Student: A tryptophan stands out in the helical site on our target, a carboxymuconolactone decarboxylase-like domain-containing protein from Streptosporangiales. The binder is a nanobody, numbered sequentially along its chain.

Target sequence: METVDGFGITAERQFADLWSRSVLTVKERRLLLLGLLVGQGLHDMTEVQLDVALRAGELSEAELREVAVFLTHYAGWARGAQLNGQVESLIERVRRARSDRSGPGG

Starting nanobody: QVQLVESGGGLVQAGGSLRLSCAASGSTSSIKNMGWYRQAPGKQRDFLAVIFSSGDTGYADSVKGRFTISRDNAKNTAYLQMNSLKVEDTAVYYCAADTSFLLLFAYWGQGTQVTVSS

Predicted structure:
């Protein structure tokens, strides 16, 4: 949904400007956002960010598992357990997609 | 290492019950916690229930009161009793095991299909 502030600036432009700021890297911002989303129990939004991070190569499979371990101890076991399942399912899905593309004749 | 095999899935009418089993083999003495998850087509994999090594249990809000996790240590088996099933409970159900002190489920079964018809 597009929103406009009092100076005609859309939400899409505000997010683009935000993510282009240089003091934090894109990876640092992604990790910050993941912590927030898991801590608030926003699992659908978490799934989107995990998918982007893994497919873009911002975070490795090993790093995603470390995020799950770490957040279990700060966001709580229930939200950590949910994140654990999402991470593992995503890794399976991405590996399957990469295997299909790289297989000979397949 | 640890292998997990789920069973007990199938077709059931809404309002019905099913009991899923998860048999563990291999280095089963290393298992600390066992859990159940589910994944519907095109959806994320969702946490359902955990049973800790202490015997304490925990549940996702969506299934609290309807699902019960238990384990039989002599058989190295975890169970998920599912009552008052709804069409939205239709999914592939996965068993998971945590062999760490960090509550990280690293071992997963291949899943069993549960289909709830109206």
């Amino acid at each position: 949904m597009e929103t406009v502030d009092g100076f005609g600036i859309t939400a899409e432009r505000q997010f683009a400007d935000l993510w282009s700021r240089s003091v934090l890297t894109v990876k640092e911002r992604r990790l910050l956002l993941l912590g927030l989303l898991v801590g608030q129990g926003l699992h659908d939004m978490t799934e989107v960010q995990l998918d982007v991070a893994l497919r873009a190569g911002e975070l490795s499979e090993a790093e995603l598992r470390e995020v799950a371990v770490f957040l279990t101890h700060y966001a709580g076991w229930a939200r950590g357990a949910q994140l654990n399942g999402q991470v593992e399912s995503l890794i399976e899905r991405v590996r399957r997609a990469r295997s299909d593309r790289s297989g000979p004749g397949g | 290492q640890v292998q997990l095999v789920e069973s007990g899935g199938g077709l059931v009418q809404a309002g019905g019950s099913l009991r899923l089993s998860c048999a563990a083999s291999g280095s089963t003495s290393s298992i600390k916690n066992m859990g159940w998850y589910r994944q519907a087509p095109g959806k994320q994999r969702d946490f359902l229930a955990v049973i800790f090594s202490s015997g304490d249990t925990g549940y996702a809000d969506s299934v609290k009161g309807r699902f019960t996790i238990s384990r039989d240590n002599a058989k190295n088996t975890a169970y998920l009793q599912m009552n008052s099933l709804k069409v939205e409970d239709t999914a592939v159900y996965y068993c998971a095991a945590d062999t760490s002190f960090l509550l990280l489920f690293a071992y997963w079964g291949q899943g069993t299909q549960v289909t709830v018809s109206s």

How does it sit?

Tutor: The structures and binding effects here are all model predictions, not experimental findings. The nanobody's F47, V50, F52 and L103 gather around that tryptophan, the target's W77. Its framework lies along the target's A81 to E92, while CDR3 reaches target V69, H73 and N84. Each step mutates the template, our best nanobody so far.

Student: Is V50D/F105Y a stronger binder, a weaker one, or no change?

Tutor: Much weaker, by prediction. In the template, V50 in CDR2 rests against target W77, and F105 in CDR3 meets target N84 with both side chain and backbone. The variant has no reliable pose. Burying a carboxylate against an indole ring could be costly, but either mutation may be responsible.

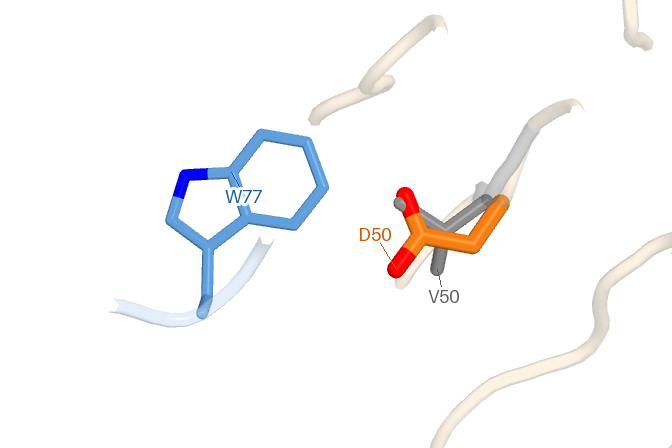
V50D overlaid on the template's pose near target W77, with the old side chain gray, the new one orange and target residues blue. Only one of the repeated predictions is pictured each time, with dashes for its possible hydrogen bonds; a bond that most other predictions lack is treated as absent in the text.

Student: Would G58I/Y59Q bind any differently from the template?

Tutor: Yes, far more weakly, the model says. Both CDR2 residues only graze target W77, which hardly explains why no convincing complex emerges. Perhaps the nanobody's own structure depends on them.

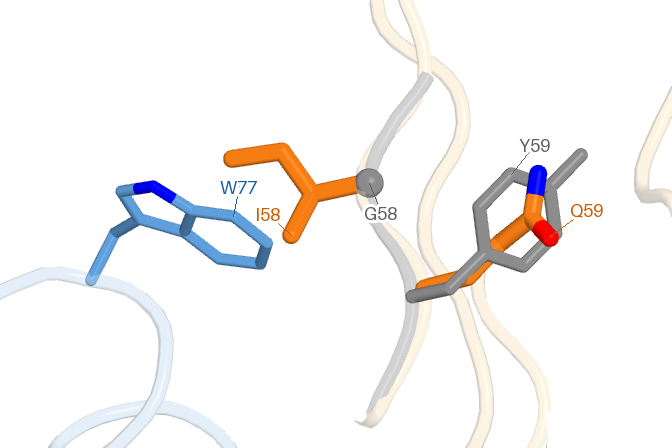
G58I/Y59Q overlaid on the template's pose beside target W77.

Student: Does Y59S/L102P gain or lose affinity?

Tutor: It loses a great deal of predicted affinity. L102 in CDR3 lies against target V69 and hydrogen-bonds to target H73 through its backbone. Proline restricts that backbone and lacks an amide hydrogen, while serine removes the ring at 59. Either might explain the uncertain docking.

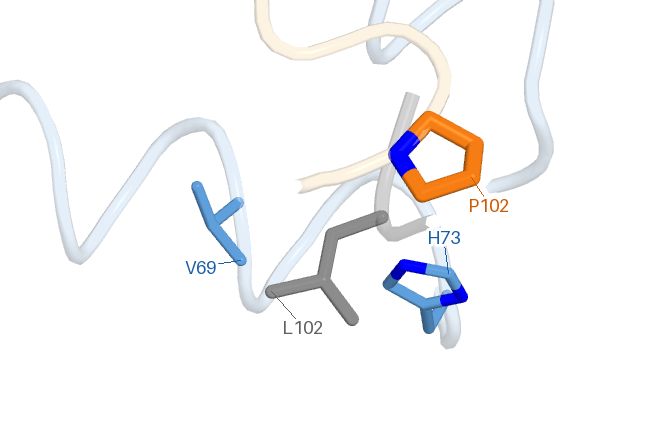
L102P overlaid on the template's pose near target V69 and H73.

Student: Rate F52W/L102W: helps, hurts, or neutral?

Tutor: It hurts predicted binding. The new tryptophan at 52 in CDR2 contacts target W77, as phenylalanine does. The one at 102 touches target V69 and H73, but the backbone hydrogen bond disappears. Extra bulk may not make up for it.

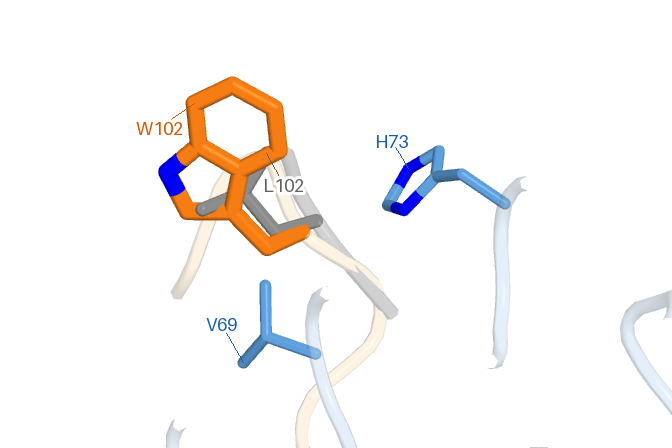
L102W beside target V69 and H73.

Student: Does F52Y/F105L push affinity up or down?

Tutor: Sharply down in the prediction, with no dependable pose. Tyrosine adds a hydroxyl near target W77, and leucine replaces the flat ring against target N84. Both look conservative, and their effects can't be separated.

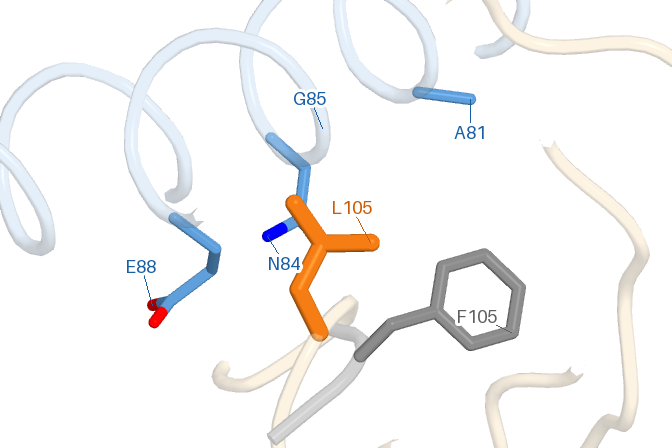
F105L overlaid on the template's pose among target A81, N84, G85 and E88.

Student: Where does V50A/F105H belong: stronger, weaker, or unchanged?

Tutor: Much weaker, as modelled. Alanine offers target W77 less surface than valine, and histidine puts a smaller, polar ring by target N84. Both could loosen the packing, though the new contacts can't be placed with confidence.

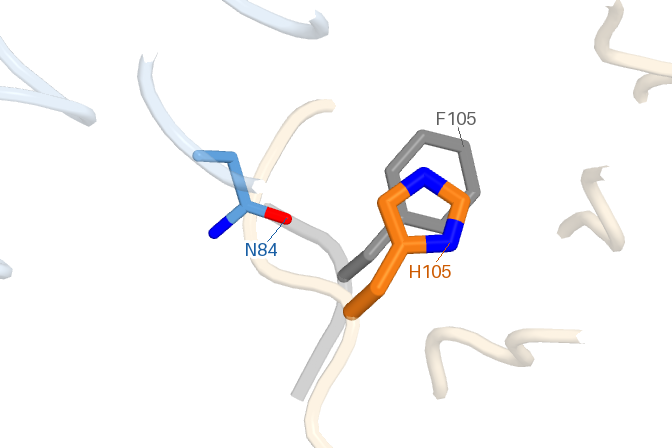
F105H near target N84.

Student: Would F52W/L104D change the binding?

Tutor: Yes, it is expected to be far weaker. L104 in CDR3 covers target V69, a hydrophobic surface poorly suited to aspartate. F52W still allows a pose when paired with L102W, but here none is credible, so I suspect the aspartate.

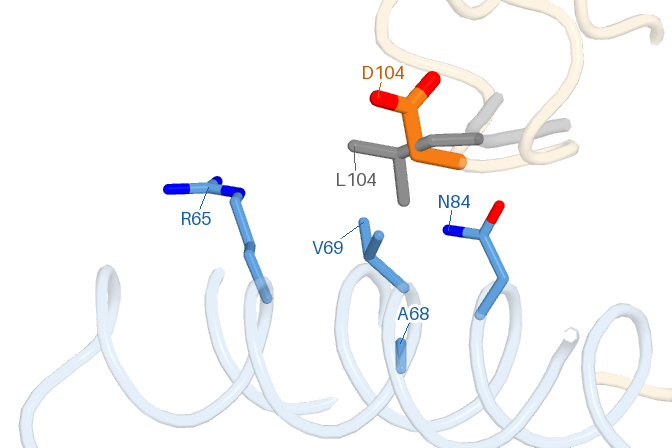
L104D overlaid on the template's pose near target R65, A68, V69 and N84.

Student: Is affinity gained or lost with G58Y/F105L?

Tutor: The model predicts a heavy loss and settles on no pose. A large ring replaces the glycine at the edge of target W77, and the phenylalanine against target N84 goes again. F105L has a companion mutation both times, so its own cost is unknown.

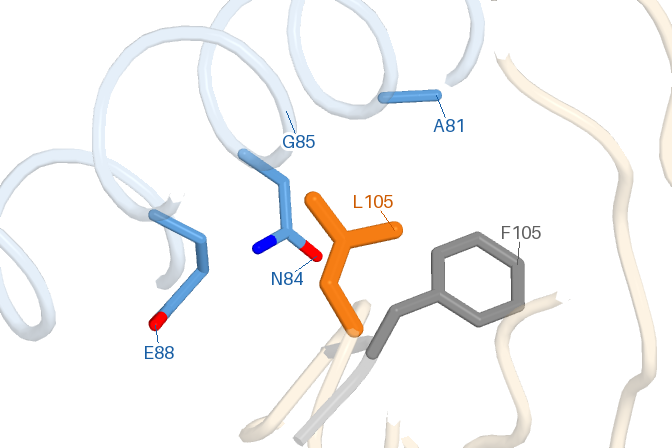
F105L overlaid on the template's pose beside target A81, N84, G85 and E88.

Student: How do you rate G58A/A106S?

Tutor: It hurts badly in the prediction, leaving the docking unresolved. G58 only brushes target W77, and A106 in CDR3 has no lasting target contact, so the contacts don't explain it. Glycine may permit a backbone shape that larger residues resist.

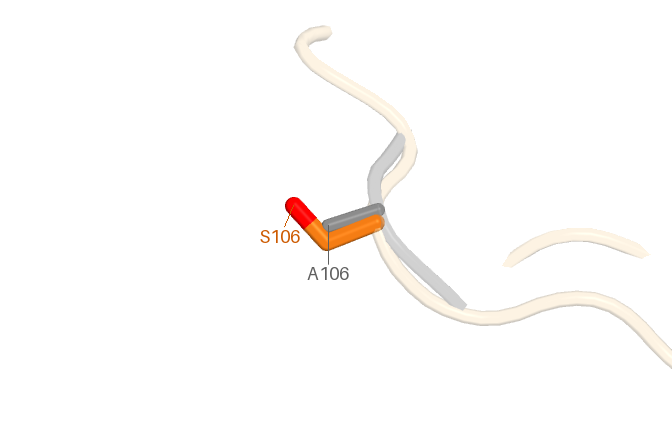
A106S overlaid on the template's pose, with no target residue close enough to draw.

Student: Up or down for F52I/L103Y?

Tutor: Computed affinity goes far down. F52 lies on target W77, and L103 in CDR3 touches both target T72 and W77. A branched side chain at 52 and a larger ring at 103 may fit that surface poorly, but there is no trustworthy pose to check.

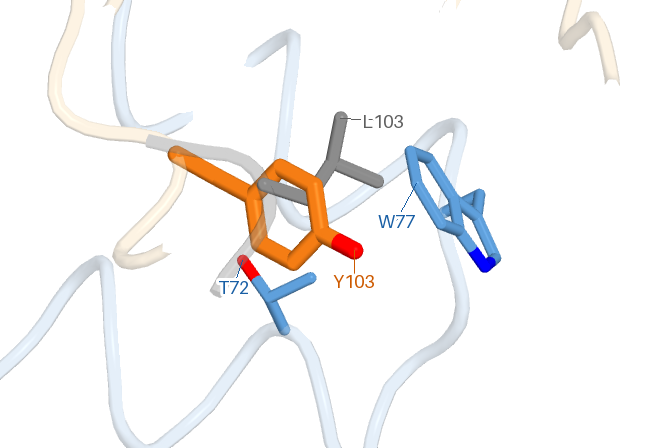
L103Y near target T72 and W77.

Student: Sort L102R/A106L for me: stronger, weaker, or no change?

Tutor: Stronger, by prediction. Arginine keeps the contact with target V69 and forms a salt bridge to target E66, though the backbone bond to H73 goes. Leucine reaches target R65, which alanine does not, plausibly using the arginine's hydrocarbon stem. Either could contribute, and both enter the template.

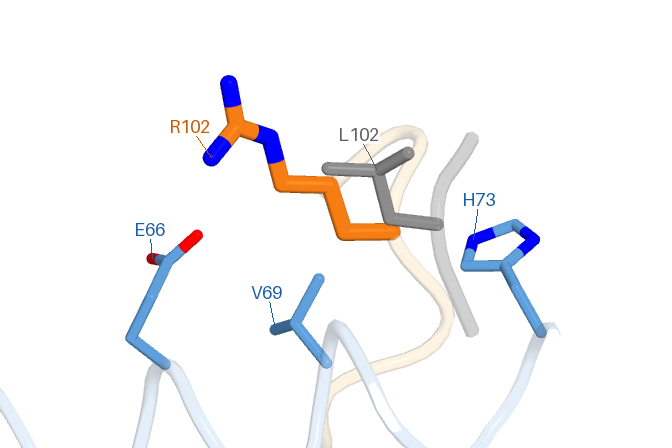
L102R beside target E66, V69 and H73.

Student: Would R102N/L103P bind differently from this new template?

Tutor: Yes, far more weakly in the model, with no clear pose. Asparagine cannot form the salt bridge to target E66. L103 now only skims target T72, W77 and N84, so any harm from proline may come through the loop's shape.

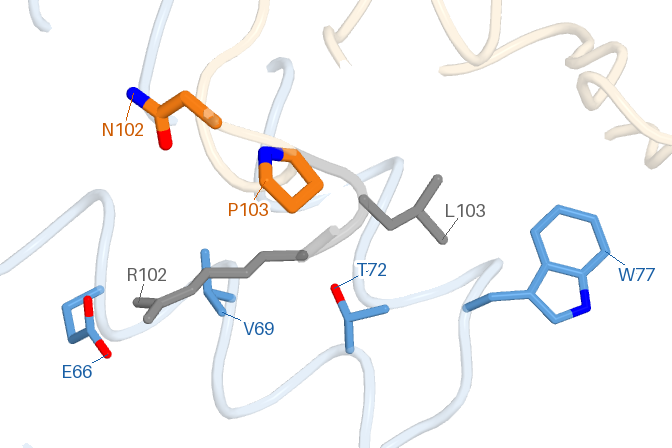
R102N/L103P overlaid on the template's pose near target E66, V69, T72 and W77.

Student: Does F105T/L106Q gain affinity or lose it?

Tutor: It is predicted to lose a lot. The hydrophobic side chains against target N84 and R65 both become polar, and the complex becomes uncertain. This stretch of CDR3 may need nonpolar bulk.

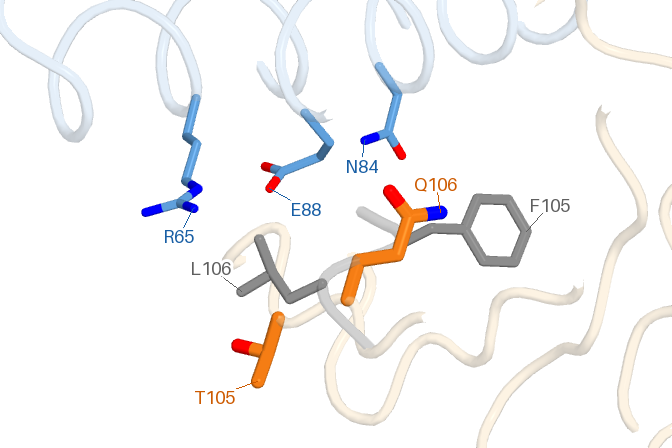
F105T/L106Q overlaid on the template's pose near target R65, N84 and E88.

Student: Does F101G/R102E help, hurt, or do nothing?

Tutor: It helps predicted binding, and both mutations join the template. Glutamate gives up the salt bridge to target E66, stays against V69 and hydrogen-bonds to H73. Position 101 in CDR3 has no persistent target contact before or after, but the nanobody's L104 now also reaches target R65. Glycine may let the loop resettle. Since opposite charges at 102 both appear in improved designs, that salt bridge seems dispensable.

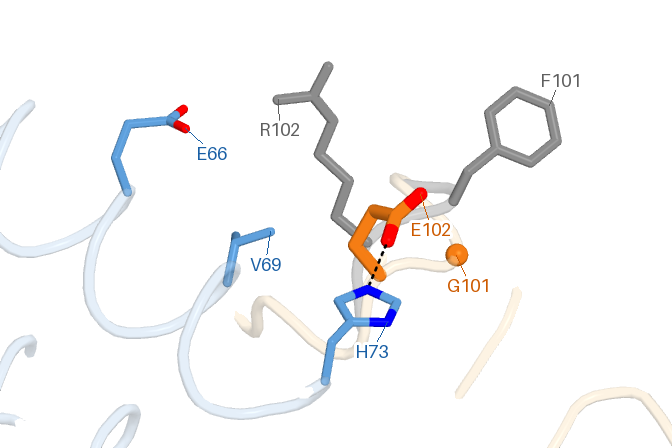
F101G/R102E with target E66, V69 and H73.

Student: Which way does L104Y/L106I move affinity?

Tutor: Up, according to the model, and the template takes both. Leucine at 104 touches target R65 and V69. Tyrosine keeps those, adds A68, N84 and E88, and hydrogen-bonds to E88. A broad ring with a polar tip suits such a mixed surface. Isoleucine at 106 keeps the contact with target R65, so the new contacts point to tyrosine, though it isn't tested alone.

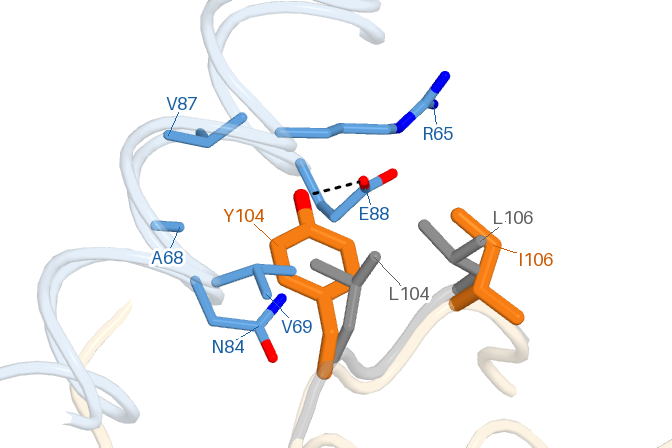
L104Y/L106I among target R65, A68, V69, N84, V87 and E88.

Student: Is N33D/L103P stronger, weaker, or the same?

Tutor: Much weaker in the prediction, without a reliable pose. N33 in CDR1 makes no stable target contact, and L103 only grazes target T72, W77 and N84, so lost contacts explain little. Proline may distort CDR3, which would fit both variants carrying it, but the added charge could matter too.

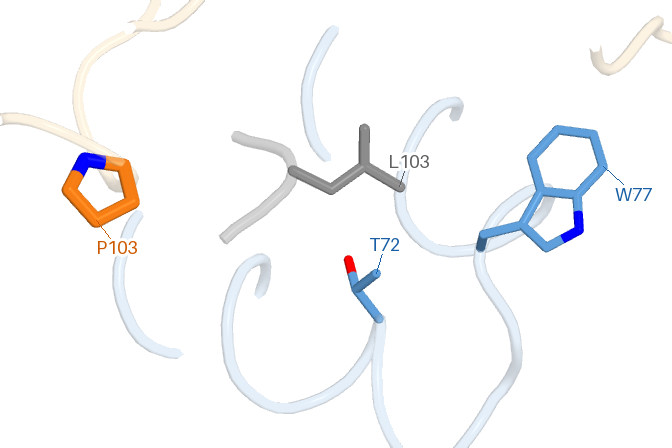
L103P overlaid on the template's pose near target T72 and W77.

Student: Would Y104L/I106A make a difference to binding?

Tutor: Yes, it is predicted to be far weaker. Both positions return to their starting residues. Leucine keeps only target V69, losing the wider packing and the hydrogen bond to E88, while alanine lets go of target R65. That supports the value of these two positions together.

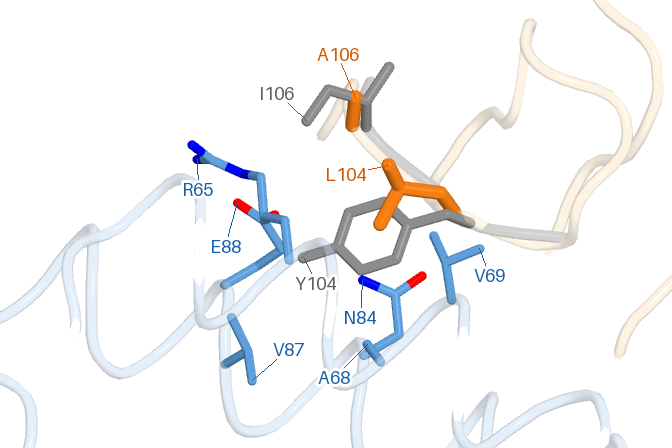
Y104L/I106A among target R65, A68, V69, N84, V87 and E88.

Student: So which design is best overall?

Tutor: The one carrying F101G/L102E/L104Y/A106I. Its predicted binding is far better than the starting nanobody's, and its interface is modelled with confidence.

Final nanobody: QVQLVESGGGLVQAGGSLRLSCAASGSTSSIKNMGWYRQAPGKQRDFLAVIFSSGDTGYADSVKGRFTISRDNAKNTAYLQMNSLKVEDTAVYYCAADTSGELYFIYWGQGTQVTVSS

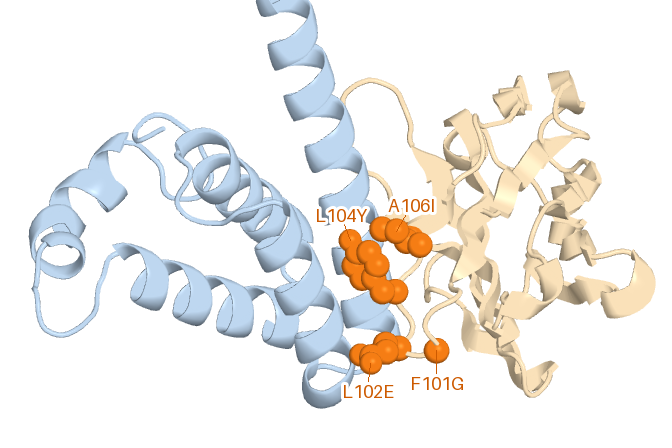
The final complex, with the target pale blue, the binder pale orange and side chains that differ from the start as orange spheres.

Student: What does this target want from a binder?

Tutor: The predictions favor a broad framework contact, though those residues are never mutated here. The nanobody's Y37, F47 and W108 lay aromatic rings over target W77, A81 and G85. Its Q39 and Q44 hydrogen-bond to target S89 and D44, its R45 pairs with target E92, and its D46 bonds to target Q82.

In the loops, they favor hydrophobic V50 against target W77, phenylalanine at 105 against target N84, tyrosine at 104 reaching from target V69 to E88, and leucine or isoleucine at 106 against target R65. Position 102 accepts either charge and is not among the final design's main contacts.

They disfavor variants with proline at 102 or 103, aspartate at 50 or 104, or replacements for F52, G58, Y59 or F105. Every mutation comes paired with another, so these are cautions about combinations rather than verdicts on single residues.